Side-chain changes in a nanobody designed against a bacterial growth inhibitor

The target is a bacterial growth inhibitor protein, or possibly one domain of it.

Target sequence: MTKYKFGDIVLVIFPQTDGGLKKRPAMAVLDIGDDDIVLAPITTTPRKGKGDYKIKDWQMGGLLNESWLRLAKVTCIEKVDIEYSLGHISSFDKIKIVSIWKRLF

The binder is a 117-residue nanobody, and both chains are numbered sequentially rather than by an antibody scheme.

Starting binder: QVQLQESGGGLVQPGGSLRLSCAASGSVSSIYAMGWYRQAPGKQRELVAAINIYGVTSYADSVKGRFTISRDNAKNTVYLQMNSLKPEDTAVYYCTALVTINLELYWGQGTQVTVSS

The predicted pose of the binder on its target:
Amino acid sequence: MTKYKFGDIVLVIFPQTDGGLKKRPAMAVLDIGDDDIVLAPITTTPRKGKGDYKIKDWQMGGLLNESWLRLAKVTCIEKVDIEYSLGHISSFDKIKIVSIWKRLF
Amino acid sequence: QVQLQESGGGLVQPGGSLRLSCAASGSVSSIYAMGWYRQAPGKQRELVAAINIYGVTSYADSVKGRFTISRDNAKNTVYLQMNSLKPEDTAVYYCTALVTINLELYWGQGTQVTVSS
Repeated sequence: MTKYKFGDIVLVIFPQTDGGLKKRPAMAVLDIGDDDIVLAPITTTPRKGKGDYKIKDWQMGGLLNESWLRLAKVTCIEKVDIEYSLGHISSFDKIKIVSIWKRLF
Repeated sequence: QVQLQESGGGLVQPGGSLRLSCAASGSVSSIYAMGWYRQAPGKQRELVAAINIYGVTSYADSVKGRFTISRDNAKNTVYLQMNSLKPEDTAVYYCTALVTINLELYWGQGTQVTVSS
């Protein structure tokens, strides 16, 4: 299994029993090298809540549109549900994201 | 729709090199990213390398430093240069393309890479 670094942006599949698939971008938060990964979801819906961050360099990070990272909504998923690697956050966004993350505690 | 044609697979000794190619045709303006999956017998498929329209690349840890993905935008073709091949790299390699509109992933038919030891 691939080991993802903090800030890697990936496309995650949520398989649906009705035959549909829901695909969403997410940022890797923690990967200890096993079969699971902690991700923070990314959305194109503007968000202003605690732990939400408007990604400055979304295009350099491999996203198609302006996007918001939801650091308070992290979830653990199986790595097999990662379909594709899209990119990585910029150094500028990383500084901001780490700052926000630390303030949540 | 997008069609993907792979070439360049084969049999190689450990430590050898191969270059895979994948040409995309059809609705190529909708392609957001291209890349390579591989699947060994009895194993789950894994994403090996990808390159998006901005030139951003990503690699599986197992191939970093040995494999290089590149893209010729004029030909809508991606390449996977595979150096220092190991028996563990033996697999069917599938070209893939991610399309912007629906995030649909298109697959080639696959090309066999065999690294004998």

The target's site comprises the strand segment E83–H88, strand residues L11 and K23, a helical turn at Q59–G61 and nearby loops, including L64. All structures, and all gains or losses in binding, are computed rather than measured. Each variant is built on the current lead, initially the starting binder.

1. After S58V and L98N, the binder is predicted to hold the target far more loosely than the current lead does. Binder L98 in CDR3 had packed against target L11 and Y84, while S58 in CDR2 only grazed target S85. The variant has no reliable pose. Putting a polar amide into that hydrophobic contact is a plausible cause, though the changes are not separated.

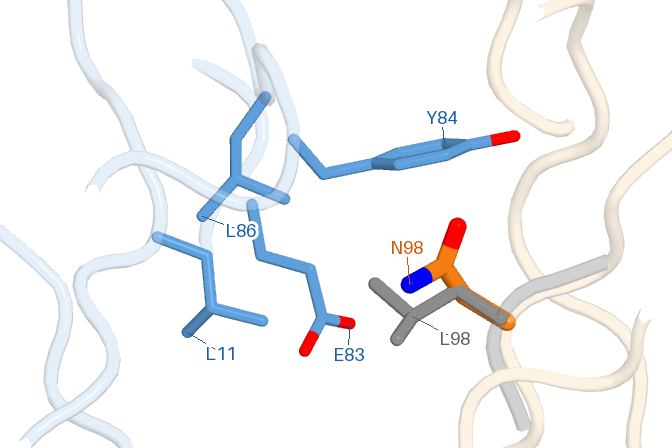
L98N, laid onto the earlier pose, near target L11, E83, Y84 and L86, with the old side chain gray, the new one orange and target residues blue. Here and below, any dashes link polar atoms that lie close in one sampled model; the description keeps to bonds found in a majority of the models.

2. Together, Y32I and L103Y make for a much better predicted binder. In CDR1, I32 keeps the packing on target L64 but gives up contact with G62, including a backbone hydrogen bond, and with L86. In CDR3, Y103 retains leucine's contacts with target L11 and K23 and extends to P25, L64 and L86. Binder N52 and S58 gain hydrogen bonds to the target's M60 backbone and S85, respectively. The broader ring may cover this largely nonpolar patch better, but neither change is isolated. Both are carried forward.

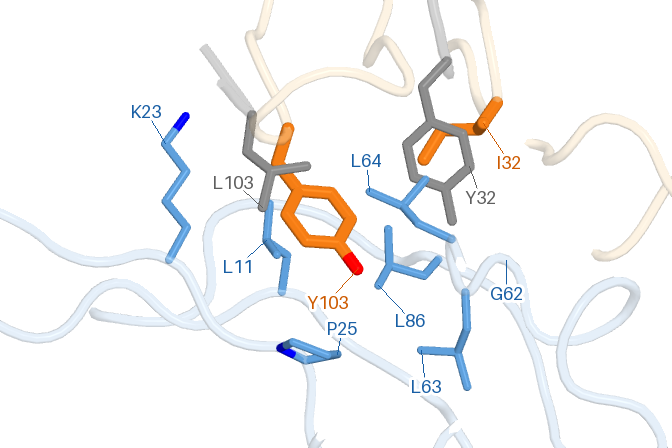
L103Y and Y32I with target L11, K23, P25, G62, L64 and L86.

3. Applied to this binder, N52D and L105H are predicted to be highly detrimental. Binder N52 in CDR2 had hydrogen-bonded to the target backbone at M60 and L86, and L105 in CDR3 had packed on target E83 and Y84. No dependable pose emerges. Aspartate cannot donate hydrogen bonds as asparagine does, and histidine is more polar than leucine, so either could be responsible.

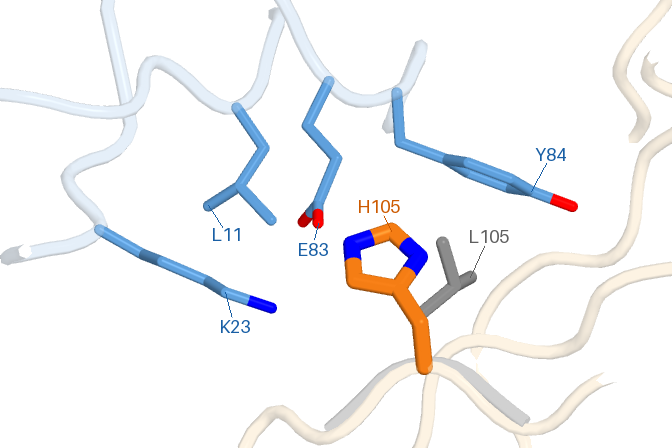
L105H, laid onto the earlier pose, near target L11, K23, E83 and Y84.

4. For variant Y54W, computed affinity is similar to that of the current lead. Tryptophan at this CDR2 position rests on target Q59 and M60, as tyrosine does, so the larger ring seems to add little. The lead keeps Y54.

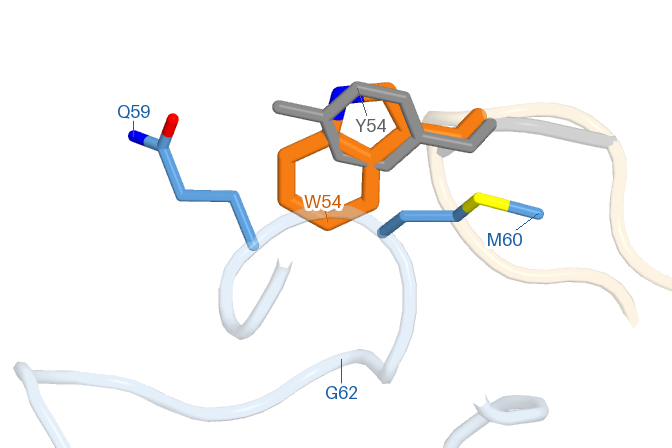
Y54W with target Q59, M60 and G62.

5. Predicted binding after A33S and S58N is far worse than that of the current lead. Binder residue 33 in CDR1 switches from packing on target Y84 to hydrogen-bonding with it, while N58 preserves the bond to target S85. Binder G35 loses its backbone bond to Y84, L47 loses its packing there, and Y37 moves its bond from the target's E83 backbone to that of S85. The new bonds apparently do not compensate for the disturbed fit.

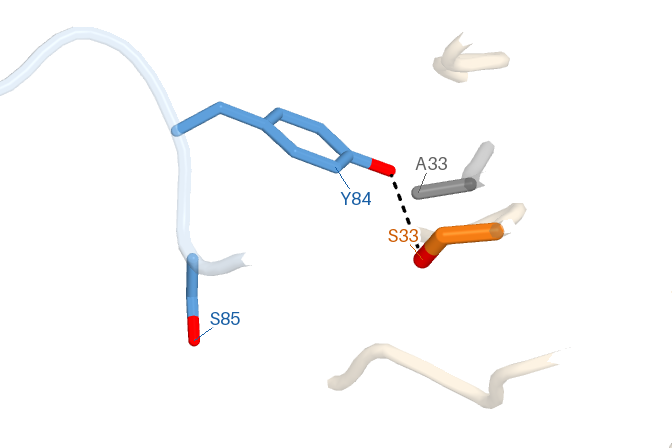
A33S with target Y84 and S85.

6. Modeling suggests that A33S alone greatly loosens binding. The binder's alanine methyl had lain against target Y84, and with serine the complex cannot be placed with confidence. A hydroxyl seems ill suited to this spot, and this change could suffice to explain variant 5.

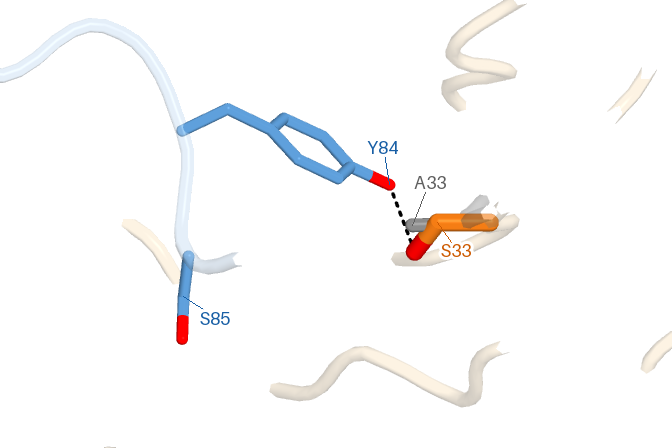
A33S beside target Y84 and S85.

7. With N52S and Y54D, the binder is expected to grip far less tightly than the current lead. It adopts a different pose, in which S52 merely brushes target S91 and D54 finds no stable partner. CDR2 thereby loses both the bonds to the target's M60 and L86 backbone and the ring packing on Q59 and M60, either of which may have held it in place.

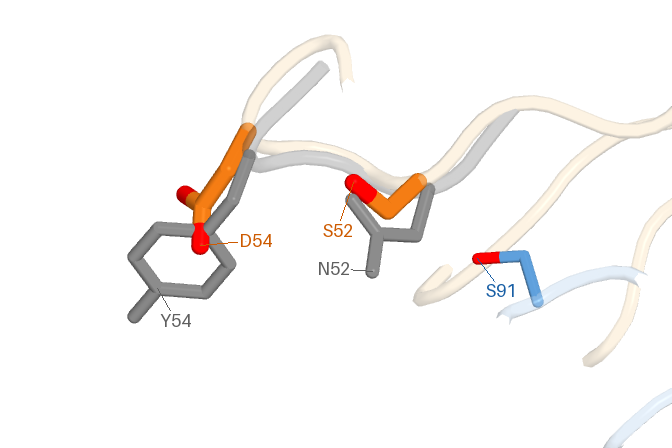
N52S and Y54D near target S91, with the old binder laid onto the new pose.

8. A50Y with T100F yields a much poorer predicted binder. Binder A50 in CDR2 had packed on target Y84, and T100 in CDR3 on target L64. The prediction settles on no clear pose, perhaps because one or both rings lack room.

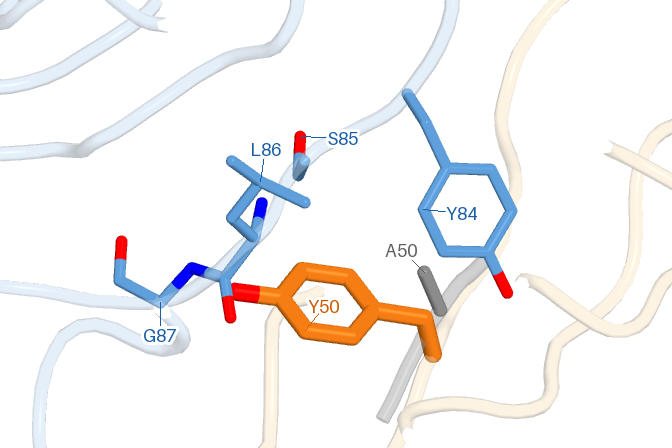
A50Y with target Y84, S85, L86 and G87.

9. A33G is predicted to be very harmful to binding. Glycine removes the binder methyl that touches target Y84 and frees the backbone, and the pose becomes uncertain. Taken with A33S, this suggests that the position needs a small nonpolar side chain.

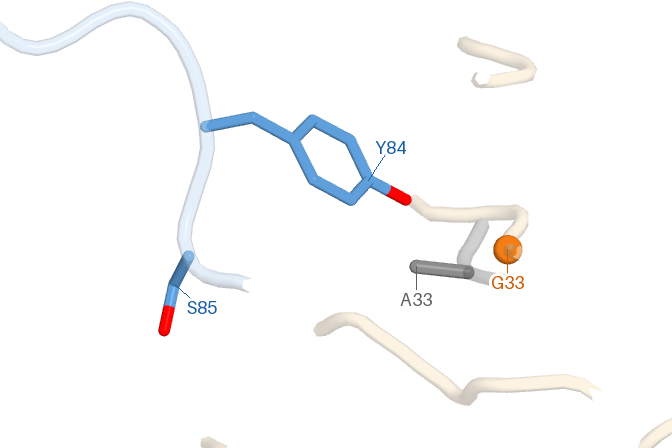
A33G with target Y84 and S85.

10. The variant carrying S58Q and L105I has far lower computed affinity than the current lead. Binder Q58 still bonds to target S85 and adds G87, and I105 still packs on target E83 and Y84, but the pose shifts. Binder A33 and G35 lose their hold on Y84, and Y37 again trades the E83 backbone for that of S85. A new salt bridge from binder D61 to target K5, and packing of binder Q44 on target M1, apparently cannot offset this.

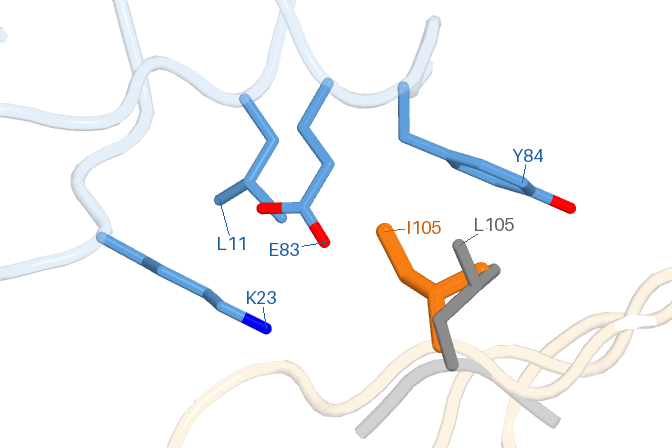
L105I with target L11, K23, E83 and Y84.

11. Modeled binding after T100G is better than that of the current lead. Binder T100 had packed on target L64; glycine hardly reaches it, and the neighboring I101 takes over. Glycine may let CDR3 bend so that a more hydrophobic side chain meets the leucine. T100G is carried forward.

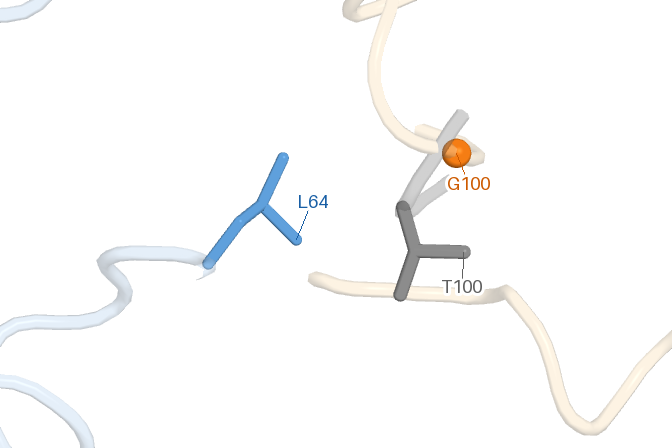
T100G with target L64.

12. The modeled complex suggests that I32N and M34F leave binding about the same. In CDR1, N32 packs on target L64 as isoleucine does, and F34, like methionine, only skims target Y84. Binder Y103 picks up packing on target L86. Both positions appear tolerant, at least in this combination, and the lead is unchanged.

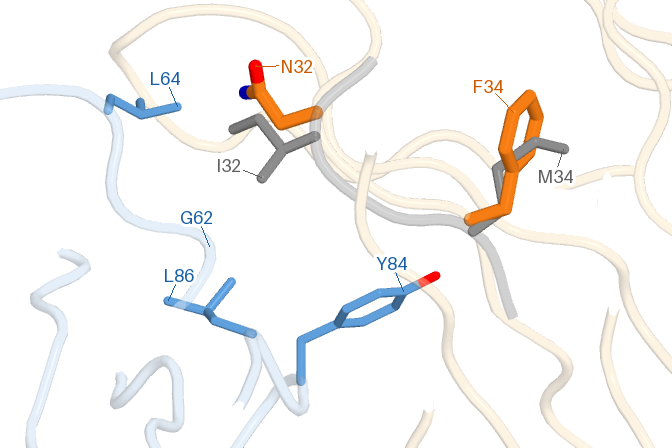
I32N and M34F with target G62, L64, Y84 and L86.

13. After Y54W, now on the lead containing G100, the binder is predicted to hold on about as tightly as before. Tryptophan keeps the packing on target Q59 and M60 and adds a hydrogen bond to the Q59 backbone, without evident benefit. Y54 stays.

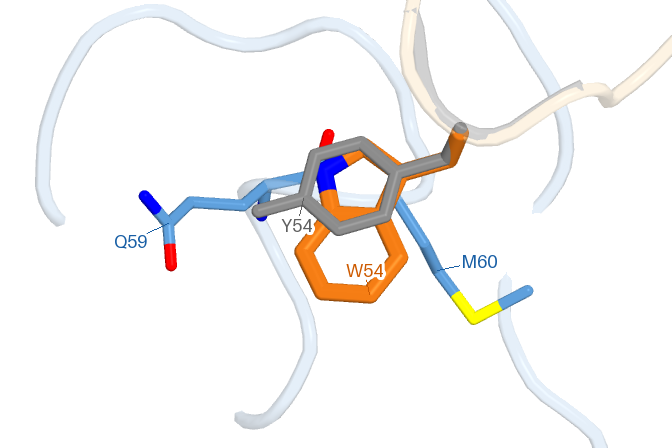
Y54W with target Q59 and M60.

14. Y54R and L98A make for a far worse binder in the prediction. R54 keeps target Q59 but loses M60, and A98 keeps target Y84 but no longer reaches L11. Binder Y103 gains target L86 while losing its packing and backbone bond with K23. Shortening L98 may undermine CDR3, although arginine could also contribute.

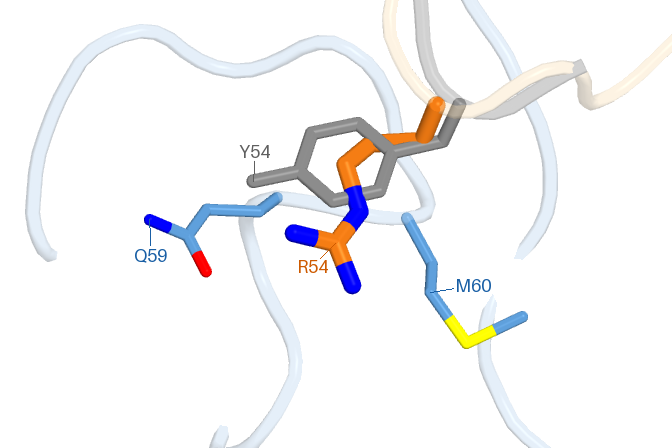
Y54R with target Q59 and M60.

15. Applied to the present lead, A33S is again predicted to be strongly detrimental. Serine still packs on target Y84, but binder A50 loses that contact, D61 loses its bond to the target K3 backbone, and binder K64 approaches the like-charged target K5. The hydroxyl may disturb how the binder seats around Y84.

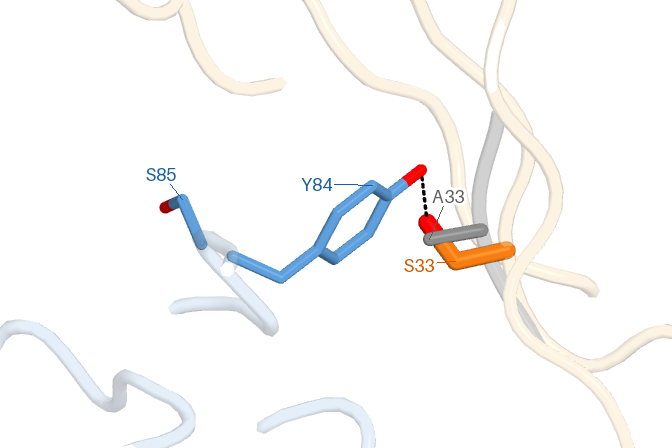
A33S next to target Y84 and S85.

16. For the variant with S58W and A97W, predicted affinity is higher than that of the current lead. Binder W58 exchanges serine's hydrogen bond to target S85 for packing on T2, Y4 and S85. In CDR3, W97 has only marginal contact with target Y84, as alanine did. Binder V56 gains target M60, while A50 loses Y84 and Y103 loses P25. The surface covered by W58 is a plausible source of the gain, but neither change is tested alone. Both are carried forward.

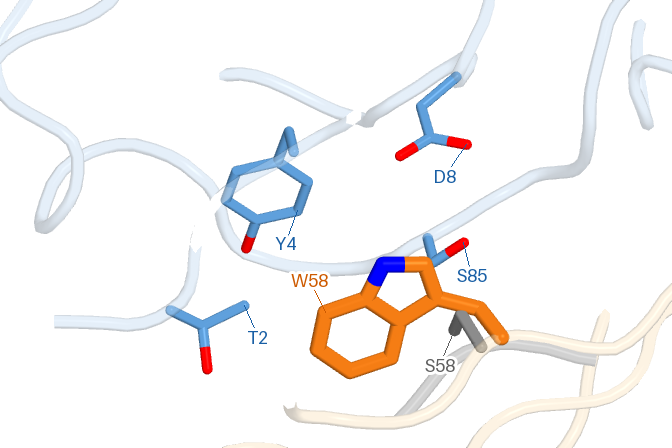
S58W with target T2, Y4, D8 and S85.

17. Computed binding after L98T and Y103M falls far below that of the current lead. Binder L98 had packed on target L11 and Y84, and Y103 on L11, K23 and L64, with a backbone bond to K23. No trustworthy pose remains. A shorter, more polar residue and the loss of a ring may together strip the cover from L11.

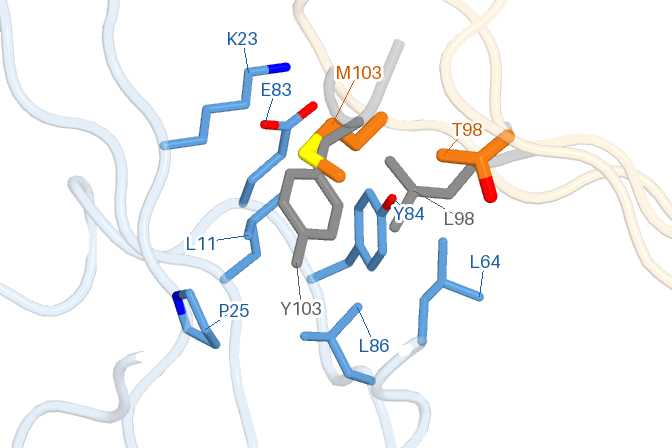
Y103M and L98T with target L11, K23, P25, L64, E83, Y84 and L86.

The best design overall is variant 16, which carries Y32I, S58W, A97W, T100G and L103Y. It is predicted to bind far better than the starting binder, with a confidently modeled interface.

Final binder: QVQLQESGGGLVQPGGSLRLSCAASGSVSSIIAMGWYRQAPGKQRELVAAINIYGVTWYADSVKGRFTISRDNAKNTVYLQMNSLKPEDTAVYYCTWLVGINYELYWGQGTQVTVSS

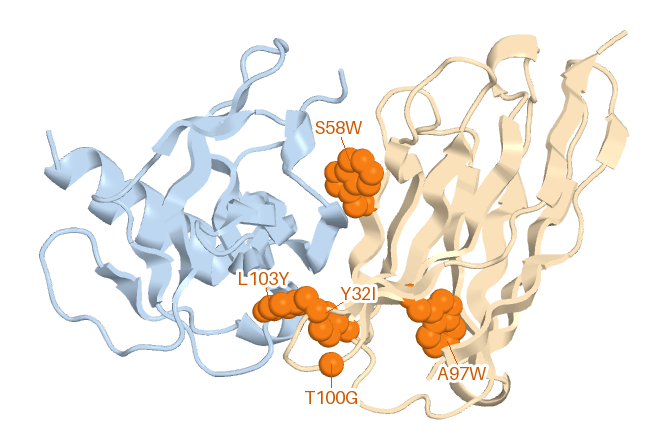
The final complex, with the target pale blue, the binder pale orange and side chains that differ from the start as orange spheres.

The predictions favor a binder that closely surrounds target Y84, using A33, Y37, L47, L98 and L105 for packing and G35 and T96 for hydrogen bonds. Alanine at 33 is the clearest requirement, as serine and glycine each fare badly alone. Over target L11, K23 and L64, the favored CDR3 has leucine at 98, tyrosine at 103 and glycine at 100, with I101 against L64. In CDR2, the preferred arrangement is an asparagine at 52 bonding to the target backbone, either tyrosine or tryptophan at 54 against target Q59, and tryptophan at 58 across target T2, Y4 and S85, the last seen only alongside W97.

On the evidence of paired changes, the predictions argue against smaller or polar residues at 98, replacing N52 or L105, charge at 54, and large rings at 50 and 100 together. Extra hydrogen bonds or salt bridges do not appear to repay a disturbed fit around target Y84.